The target is 4a-hydroxytetrahydrobiopterin dehydratase from Blepharisma stoltei.

Target sequence: MQINQYGLSIIKMLRKFASQVSLNQLKELKSLLPSWSVSHDSSELRKTFYFNNSQEAWDFVETVGKIAAKNQCPPAWSLSHNSVAIKFPPESKQELTNGQVWLASFMDKAGAHIKQDESMAD

Starting nanobody, numbered sequentially along the chain: QVQLVESGGGLVQAGGSLRLSCAASGRTRRVFTMGWFRQAPGKEREIVGAIDRIYDSTYYADSVRGRVTISRDYAQNTVYLQMNSLKPEDTAVYYCAASSDYLFPDDIRLEEFDYWGQGTQVTVSS

This is the structural model for those sequences.
């Protein structure tokens, strides 16, 4: 899985993101995304992110939402108080794309980044 | 709500090296990309390089590629610009900048950065 490779143009990244996850990559999904729930047939990824407060949850949604929109790989998601529930692909019978797997990995790191900044007061 | 303070500028002879520092403070949880820009007298401000705070992936402008390295200190919210083999053409005010967006290389340009430091002067003598 290629994540934020230096030098890649937006056009090349969109082509890679739209492509379907290969069969070999499907077999490795749990290893690639150990904190995510992978469905029995490896067709869906689900995770709920829990934040310390609603502001962190909003920051997460805004940051991730901009990336998802720009790269055309949006999840199905819902924000509830201080949690954000995520599902890929967004609709049933769609197939997982490389962009969706990439965004799931990005979400893990972005969520950790947002929560680590909690020790700095405004 | 994010403050950026550069340090480390000064006078150096051609062929020399300098390391600039940029300390970020305030609401840094929303800062996903940091960068260095420079502005020579009479010229437009231009990108030197950038680093993302998720993967530490770096971008360098062609004019400095191979001569600069950007790194960061996770614990202190500090980004560094190590400049080597300096040329008189590198003389400029160097600015630290930060973006609330995660920026891919094609998006790294002046208007994508929300926060700026005051700048630090680097002068390279011949």

All structures and effects on binding described here are computed predictions, plausible but not measured.

## Trial 1: position 107

With leucine in place of Asp107 in CDR3, the binder ranks worse than the starting design, which remains the parent sequence. The aspartate forms a salt bridge with target Lys70, whereas leucine rests against target Ile10. The new nonpolar contact apparently does not repay the lost charge pair, even though the binder shifts and its Asp101 takes up Lys70.

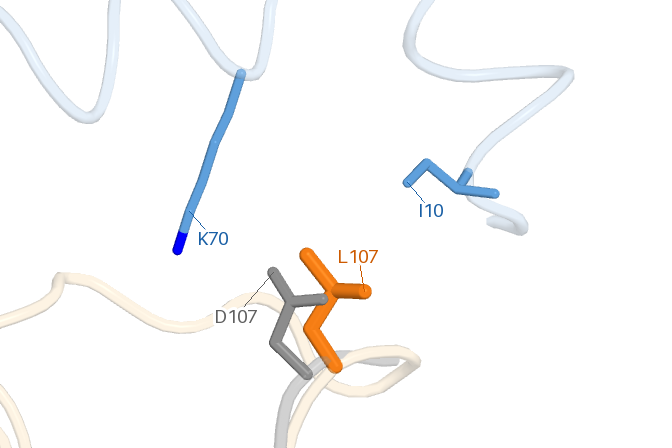
Leucine (orange) in place of binder Asp107 (gray), with target Ile10 and Lys70 in blue. In every panel, a dashed line is a polar contact in that particular model; the text goes by what most predictions agree on, which may be fewer bonds.

## Trial 2: positions 26, 104, 105 and 106

Phenylalanine in place of Gly26, tryptophan in place of Phe104, isoleucine in place of Pro105 and asparagine in place of Asp106 are together predicted to weaken binding. Tryptophan keeps target Met13 and Trp102 and adds Gln5 and Asn71. However, position 105 leaves target Tyr6, position 106 loses its hydrogen bond to the target Ile10 backbone, and binder Arg29 loses its backbone bond to target His113. These losses may outweigh the larger ring's reach.

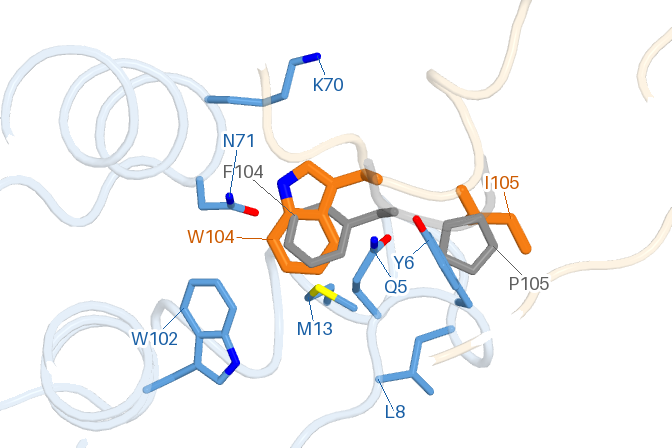
Tryptophan and isoleucine in place of binder Phe104 and Pro105, with target Gln5, Tyr6, Met13, Asn71 and Trp102.

## Trial 3: position 101

Serine in place of Asp101 in CDR3 leaves the ranking essentially unchanged. The pose shifts, and a salt bridge with target Lys66 dwindles to a glancing contact. That pair seems to contribute little, perhaps because water solvates the separated charges about as well.

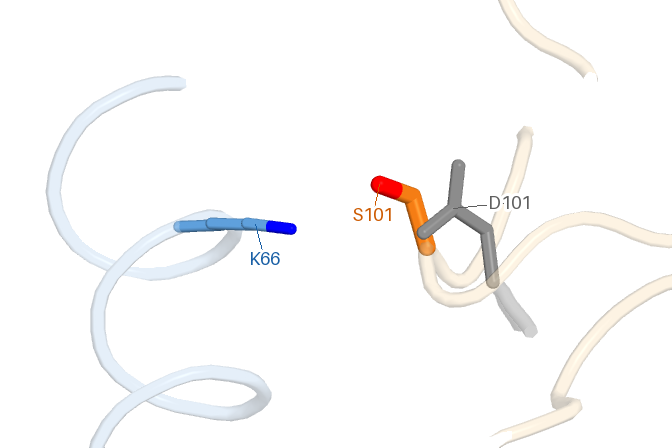
Serine in place of binder Asp101, with target Lys66.

## Trial 4: position 53

With leucine in place of Arg53 in CDR2, the binder is predicted to bind more tightly and becomes the parent sequence. Arginine lies against target His113, which leucine only grazes, while a shift in pose brings binder Arg29 against target Gln116. The local contact does not explain the gain, which may come from the repositioning.

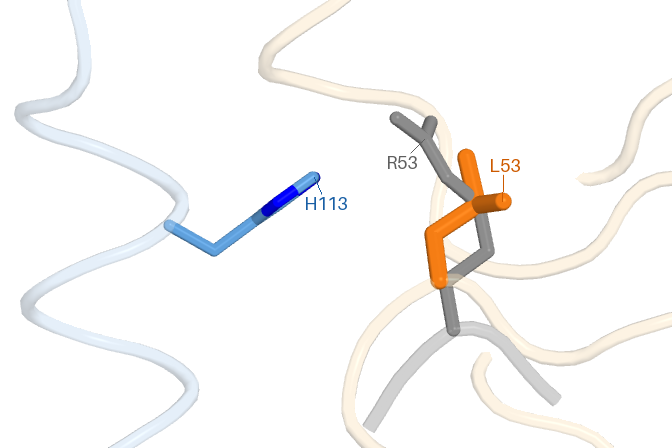
Leucine in place of binder Arg53, with target His113.

## Trial 5: positions 55, 104, 107 and 109

Phenylalanine in place of Tyr55, isoleucine in place of Phe104, asparagine in place of Asp107 and glycine in place of Arg109 give a design far inferior by the score. Phe55 retains target Phe106 and Lys109 and adds Trp102, but position 104 trades target Met13, Asn71 and Trp102 for Ile10 and Lys70. Salt bridges from position 107 to target Lys70 and from binder Arg27 to target Asp59 disappear. The penalty cannot be assigned to any one change.

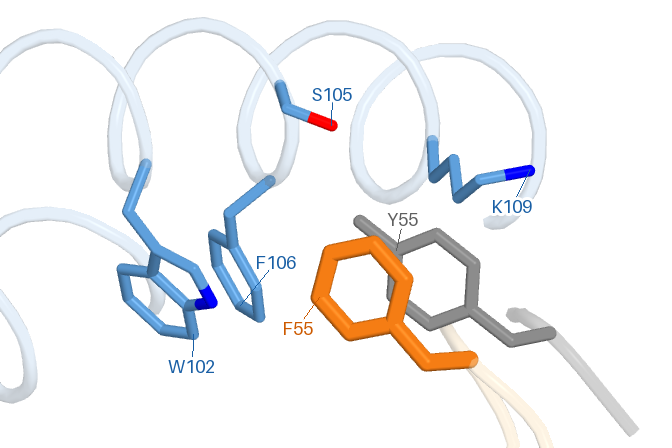
Phenylalanine in place of binder Tyr55, with target Trp102, Phe106 and Lys109.

## Trial 6: positions 57, 100, 102 and 106

Glutamine in place of Ser57, leucine in place of Ser100, phenylalanine in place of Tyr102 and tyrosine in place of Asp106 are predicted to strengthen binding, and all are carried forward. Where Asp106 only skims the surface, Tyr106 lies against target Ile10, Met13 and Lys70 and hydrogen-bonds to Asn71 and the Lys70 backbone. A ring with a hydroxyl suits this mixed nonpolar and polar patch.

Contacts at the other changed positions stay much the same. In the shifted pose, binder Phe104 leaves target Met13 and Trp102, and binder Asp107 loses target Lys70. Tyr106 is a plausible contributor, but this trial does not isolate it.

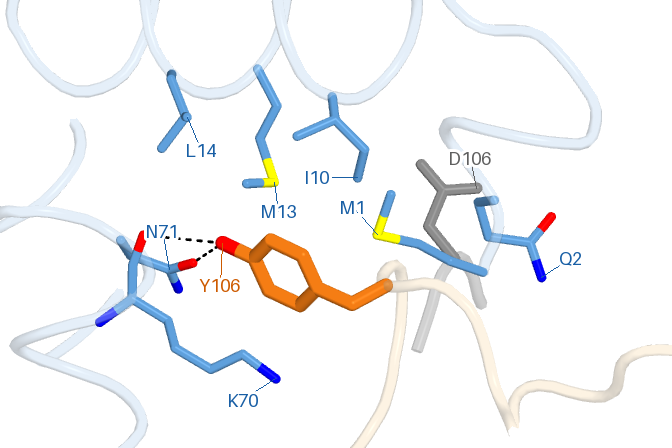
Tyrosine in place of binder Asp106, with the old binder overlaid on the new pose and target Ile10, Met13, Lys70 and Asn71 drawn.

## Trial 7: position 29

Tyrosine in place of Arg29 in CDR1 ranks far worse than the parent sequence. The backbone hydrogen bond to target His113 and contact with Ile114 survive as the pose shifts. Lost are the salt bridge to target Glu56, the hydrogen bond to the Ile114 backbone and contact with Gln116. A rigid, neutral ring seems a poor substitute for a flexible cation here.

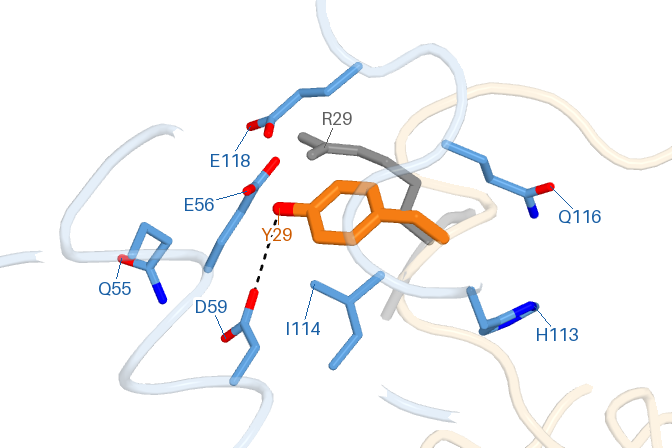
Tyrosine in place of binder Arg29, with target Glu56, His113, Ile114 and Gln116.

## Trial 8: position 106

Lysine in place of Tyr106 ranks about the same, and the parent sequence keeps tyrosine. Lysine gives up the ring's packing and hydrogen bonds and merely brushes target Leu14 and Lys70. The binder resettles, with its Phe102 and Phe104 against target Trp102 and Phe104 also against target Leu14. This repacking may compensate, so tyrosine appears dispensable.

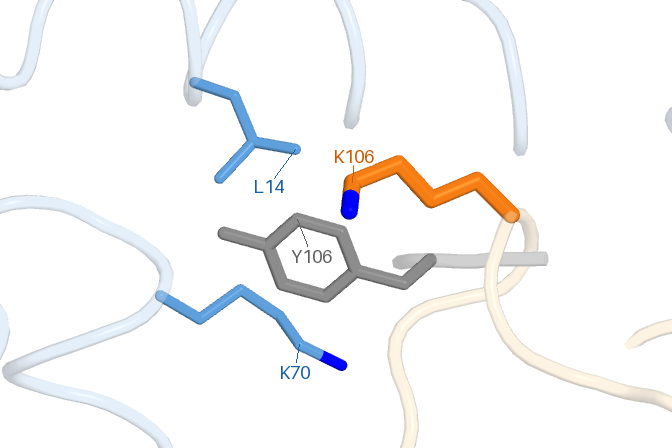
Lysine in place of binder Tyr106, with the old binder overlaid on the new pose and target Leu14 and Lys70 drawn.

## Trial 9: positions 28, 55, 106 and 107

A design with serine in place of Thr28, histidine in place of Tyr55, asparagine in place of Tyr106 and glycine in place of Asp107 is predicted to bind far more weakly. His55 preserves the contacts with target Phe106 and Lys109, but Asn106 retains only target Ile10. Binder Arg29 also loses hold of target Ile114. Unlike in trial 8, no new packing appears, which may explain the combined cost.

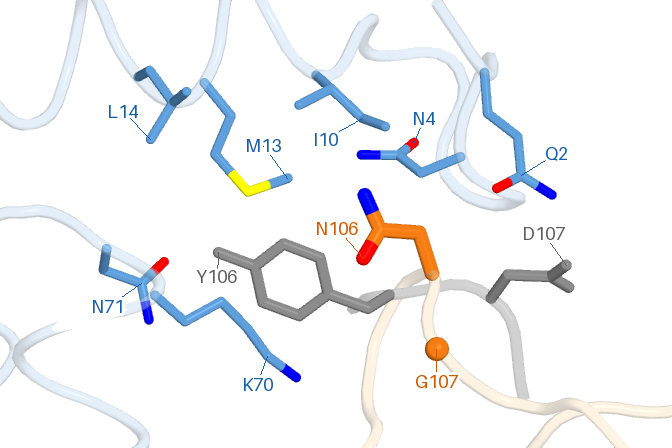
Asparagine and glycine in place of binder Tyr106 and Asp107, with target Ile10, Met13, Lys70 and Asn71.

## Trial 10: position 27

Isoleucine in place of Arg27 in CDR1 is inferior by the score. Arginine pairs with target Asp59, whereas isoleucine finds no lasting partner. Binder Arg29 takes up Asp59 in the shifted pose but loses target Gln116 and its bond to the Ile114 backbone. This acidic patch seems better served when position 27 supplies its own positive charge.

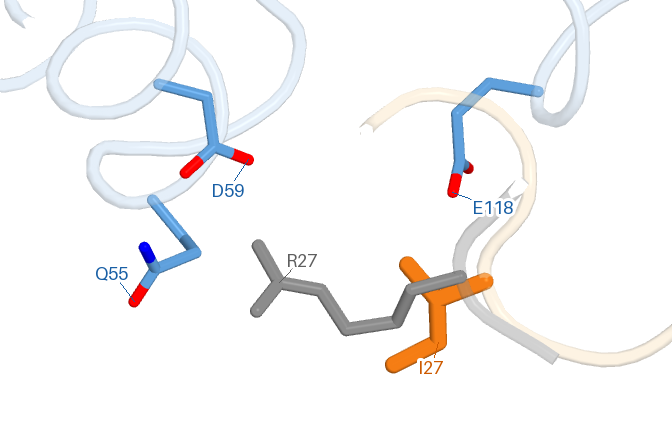
Isoleucine in place of binder Arg27, with target Gln55, Asp59 and Glu118.

## Trial 11: positions 29, 54, 55 and 108

Glutamate in place of Arg29, valine in place of Ile54, glutamate in place of Tyr55 and phenylalanine in place of Ile108 together rank far worse. The complex cannot be modelled reliably, so the new contacts are unknown. In the parent sequence, Arg29 pairs with target Glu56, and Ile54 and Tyr55 cover target Phe106 and Lys109. Charge repulsion and lost nonpolar cover are both possible causes.

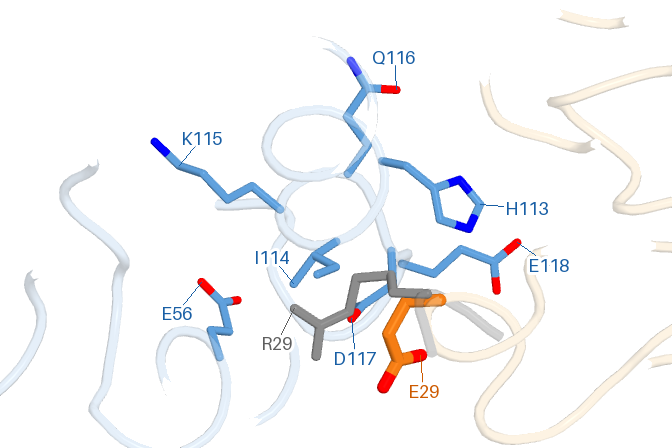
Glutamate in place of binder Arg29, with target Glu56, His113, Ile114 and Gln116.

## Trial 12: positions 30, 55, 59 and 106

Glutamine in place of Arg30, lysine in place of Tyr55, phenylalanine in place of Tyr59 and phenylalanine in place of Tyr106 are predicted to weaken binding greatly. No dependable pose emerges. Glutamine cannot reproduce the salt bridges to target Asp59 and Glu62, Lys55 would bring a like charge near target Lys109, and position 106 loses its hydroxyl. Any of these could contribute.

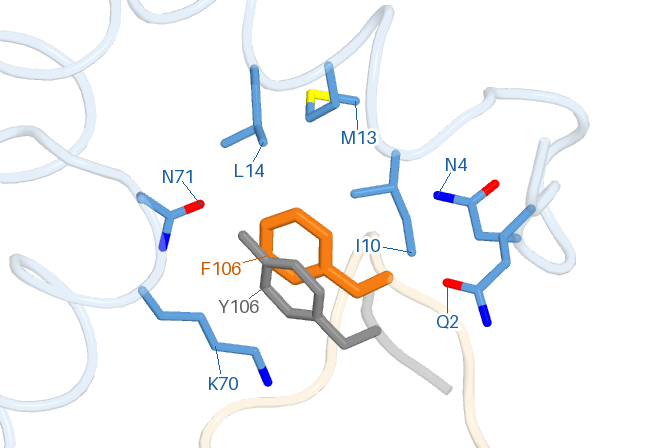
Phenylalanine in place of binder Tyr106, with target Ile10, Met13, Lys70 and Asn71.

## Trial 13: position 32

With isoleucine in place of Phe32 in CDR1, the binder is predicted to bind more weakly. The ring spans target Thr63, Ala110, His113 and Ile114, while isoleucine reaches only Thr63, and new packing elsewhere does not make up the difference. Bridging these helical segments probably takes a broad side chain as well as a nonpolar one.

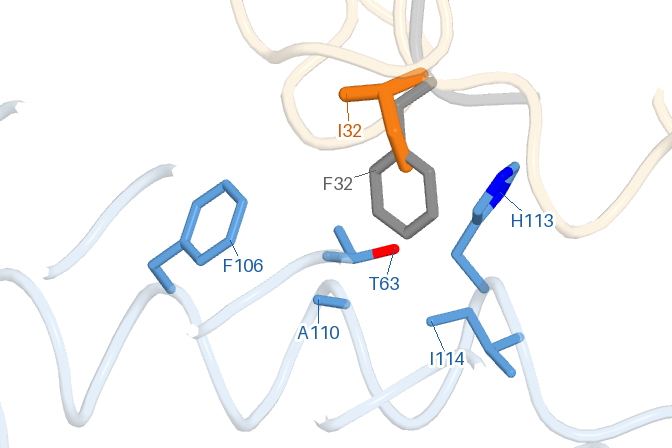
Isoleucine in place of binder Phe32, with target Thr63, Ala110, His113 and Ile114.

## Trial 14: position 26

Alanine in place of Gly26 in CDR1 is far inferior by the score. Neither residue makes a persistent target contact, yet binder Arg27 loses its salt bridge to target Asp59, and binder Pro105 leaves target Met13. Direct contacts do not explain the penalty. Glycine may permit a loop conformation that larger residues disfavor, which would also fit the phenylalanine in trial 2.

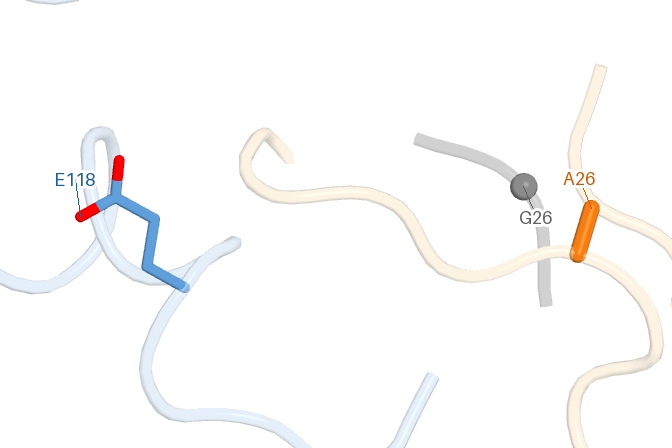
Alanine in place of binder Gly26, with target Glu118.

## Trial 15: position 29

Alanine in place of Arg29 ranks worse. It keeps the backbone bond to target His113 and still meets Ile114 and Gln116, but loses the Glu56 salt bridge and the bond to the Ile114 backbone. Together with trial 7, this suggests that arginine's charged, hydrogen-bonding tip adds something that packing alone cannot.

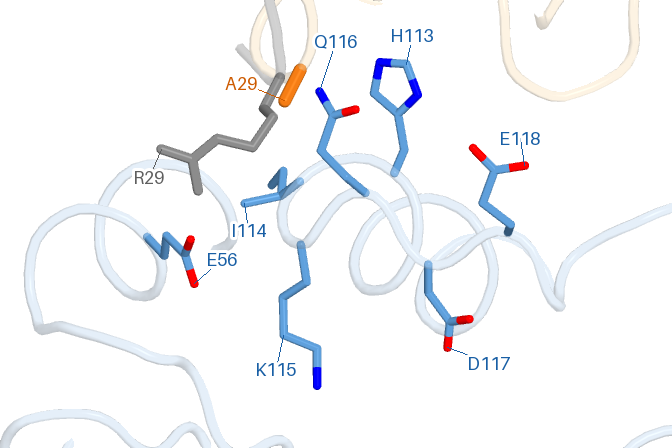
Alanine in place of binder Arg29, with target Glu56, His113, Ile114 and Gln116.

## Trial 16: position 107

Leucine in place of Asp107 is predicted to strengthen binding and enters the parent sequence. The aspartate has no stable target partner at this stage, whereas leucine lies against target Tyr6 and hydrogen-bonds to it through its own backbone. The same change ranks worse in trial 1, where it removes a salt bridge to target Lys70. With that bridge absent since trial 6, leucine presumably adds contact at little cost.

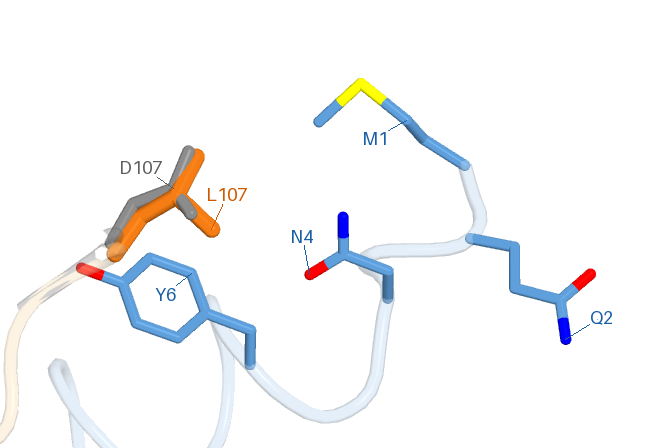
Leucine in place of binder Asp107, with target Met1, Gln2, Asn4 and Tyr6.

## Trial 17: position 30

With glutamate in place of Arg30 in CDR1, the binder is predicted to bind far more weakly. Arginine forms salt bridges with target Asp59 and Glu62 and a hydrogen bond with Thr63, while the variant cannot be placed with confidence. Reversing the charge most likely turns attraction to this acidic patch into repulsion.

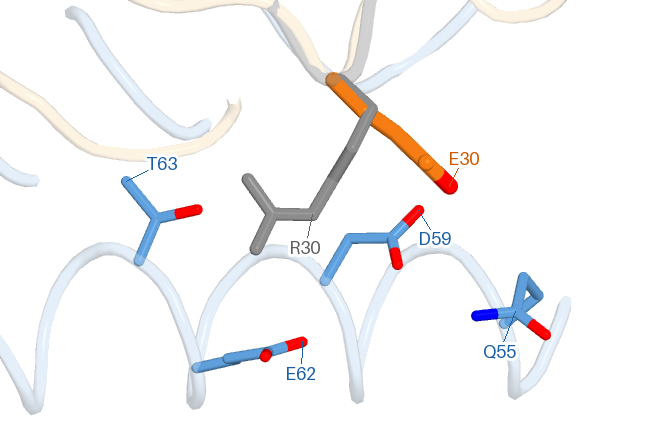
Glutamate in place of binder Arg30, overlaid on the parent sequence's pose, with target Asp59, Glu62 and Thr63.

## Trial 18: positions 29, 32, 102 and 107

Serine in place of Arg29, leucine in place of Phe32, glycine in place of Phe102 and tyrosine in place of Leu107 together rank far worse. Leu32 meets target Thr63 and Ile67 but loses the helix from Phe106 to Ile114. Gly102 gives up target Trp102 and Phe106 and scarcely reaches Ile67, and Tyr107 loses the backbone bond to target Tyr6. New salt bridges to target Lys70 apparently cannot offset the lost packing, although no change is isolated.

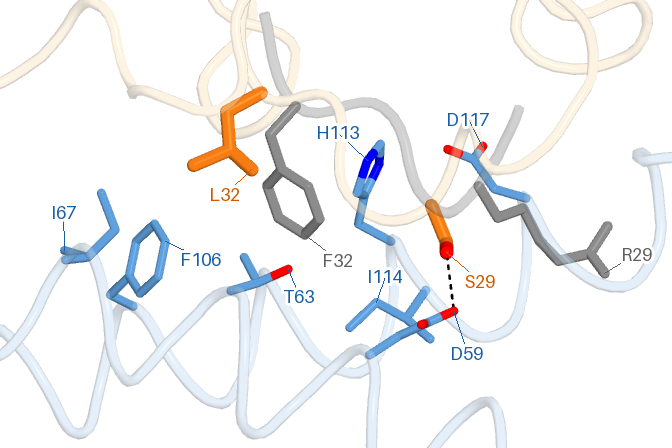
Serine and leucine in place of binder Arg29 and Phe32, with target Asp59, Thr63, Ile67, His113 and Ile114.

## The best design and what the target favors

The design from trial 16 is the best overall, ranking far better than the start with a confidently predicted interface. It carries Leu53, Gln57, Leu100, Phe102, Tyr106 and Leu107.

Final sequence: QVQLVESGGGLVQAGGSLRLSCAASGRTRRVFTMGWFRQAPGKEREIVGAIDLIYDQTYYADSVRGRVTISRDYAQNTVYLQMNSLKPEDTAVYYCAASLDFLFPYLIRLEEFDYWGQGTQVTVSS

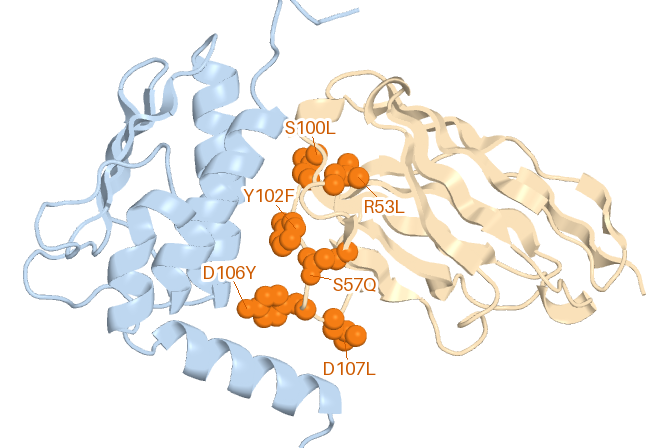
The final complex, with the target pale blue, the binder pale orange and side chains that differ from the start as orange spheres.

The predictions favor a positively charged CDR1. Binder Arg27 and Arg30 serve the acidic patch at target Asp59 and Glu62, and the backbone at binder positions 29 and 31 bonds to target His113. Arginine is also preferred at position 29, although its bridge to target Glu56 is absent from the final model.

Elsewhere they favor large nonpolar side chains. Binder Phe32, Ile54, Tyr55 and Phe102 surround target Phe106, though among these only Phe32 is tested alone. Leucine is preferred to arginine at binder position 53, and suits position 107 once no salt bridge is at stake. Binder Tyr106 fits the patch around target Ile10, Met13 and Asn71, but lysine is tolerated there, as is serine at position 101.

The predictions argue against removing or reversing the charges at binder positions 27, 29 and 30, shrinking Phe32, or adding a side chain at Gly26.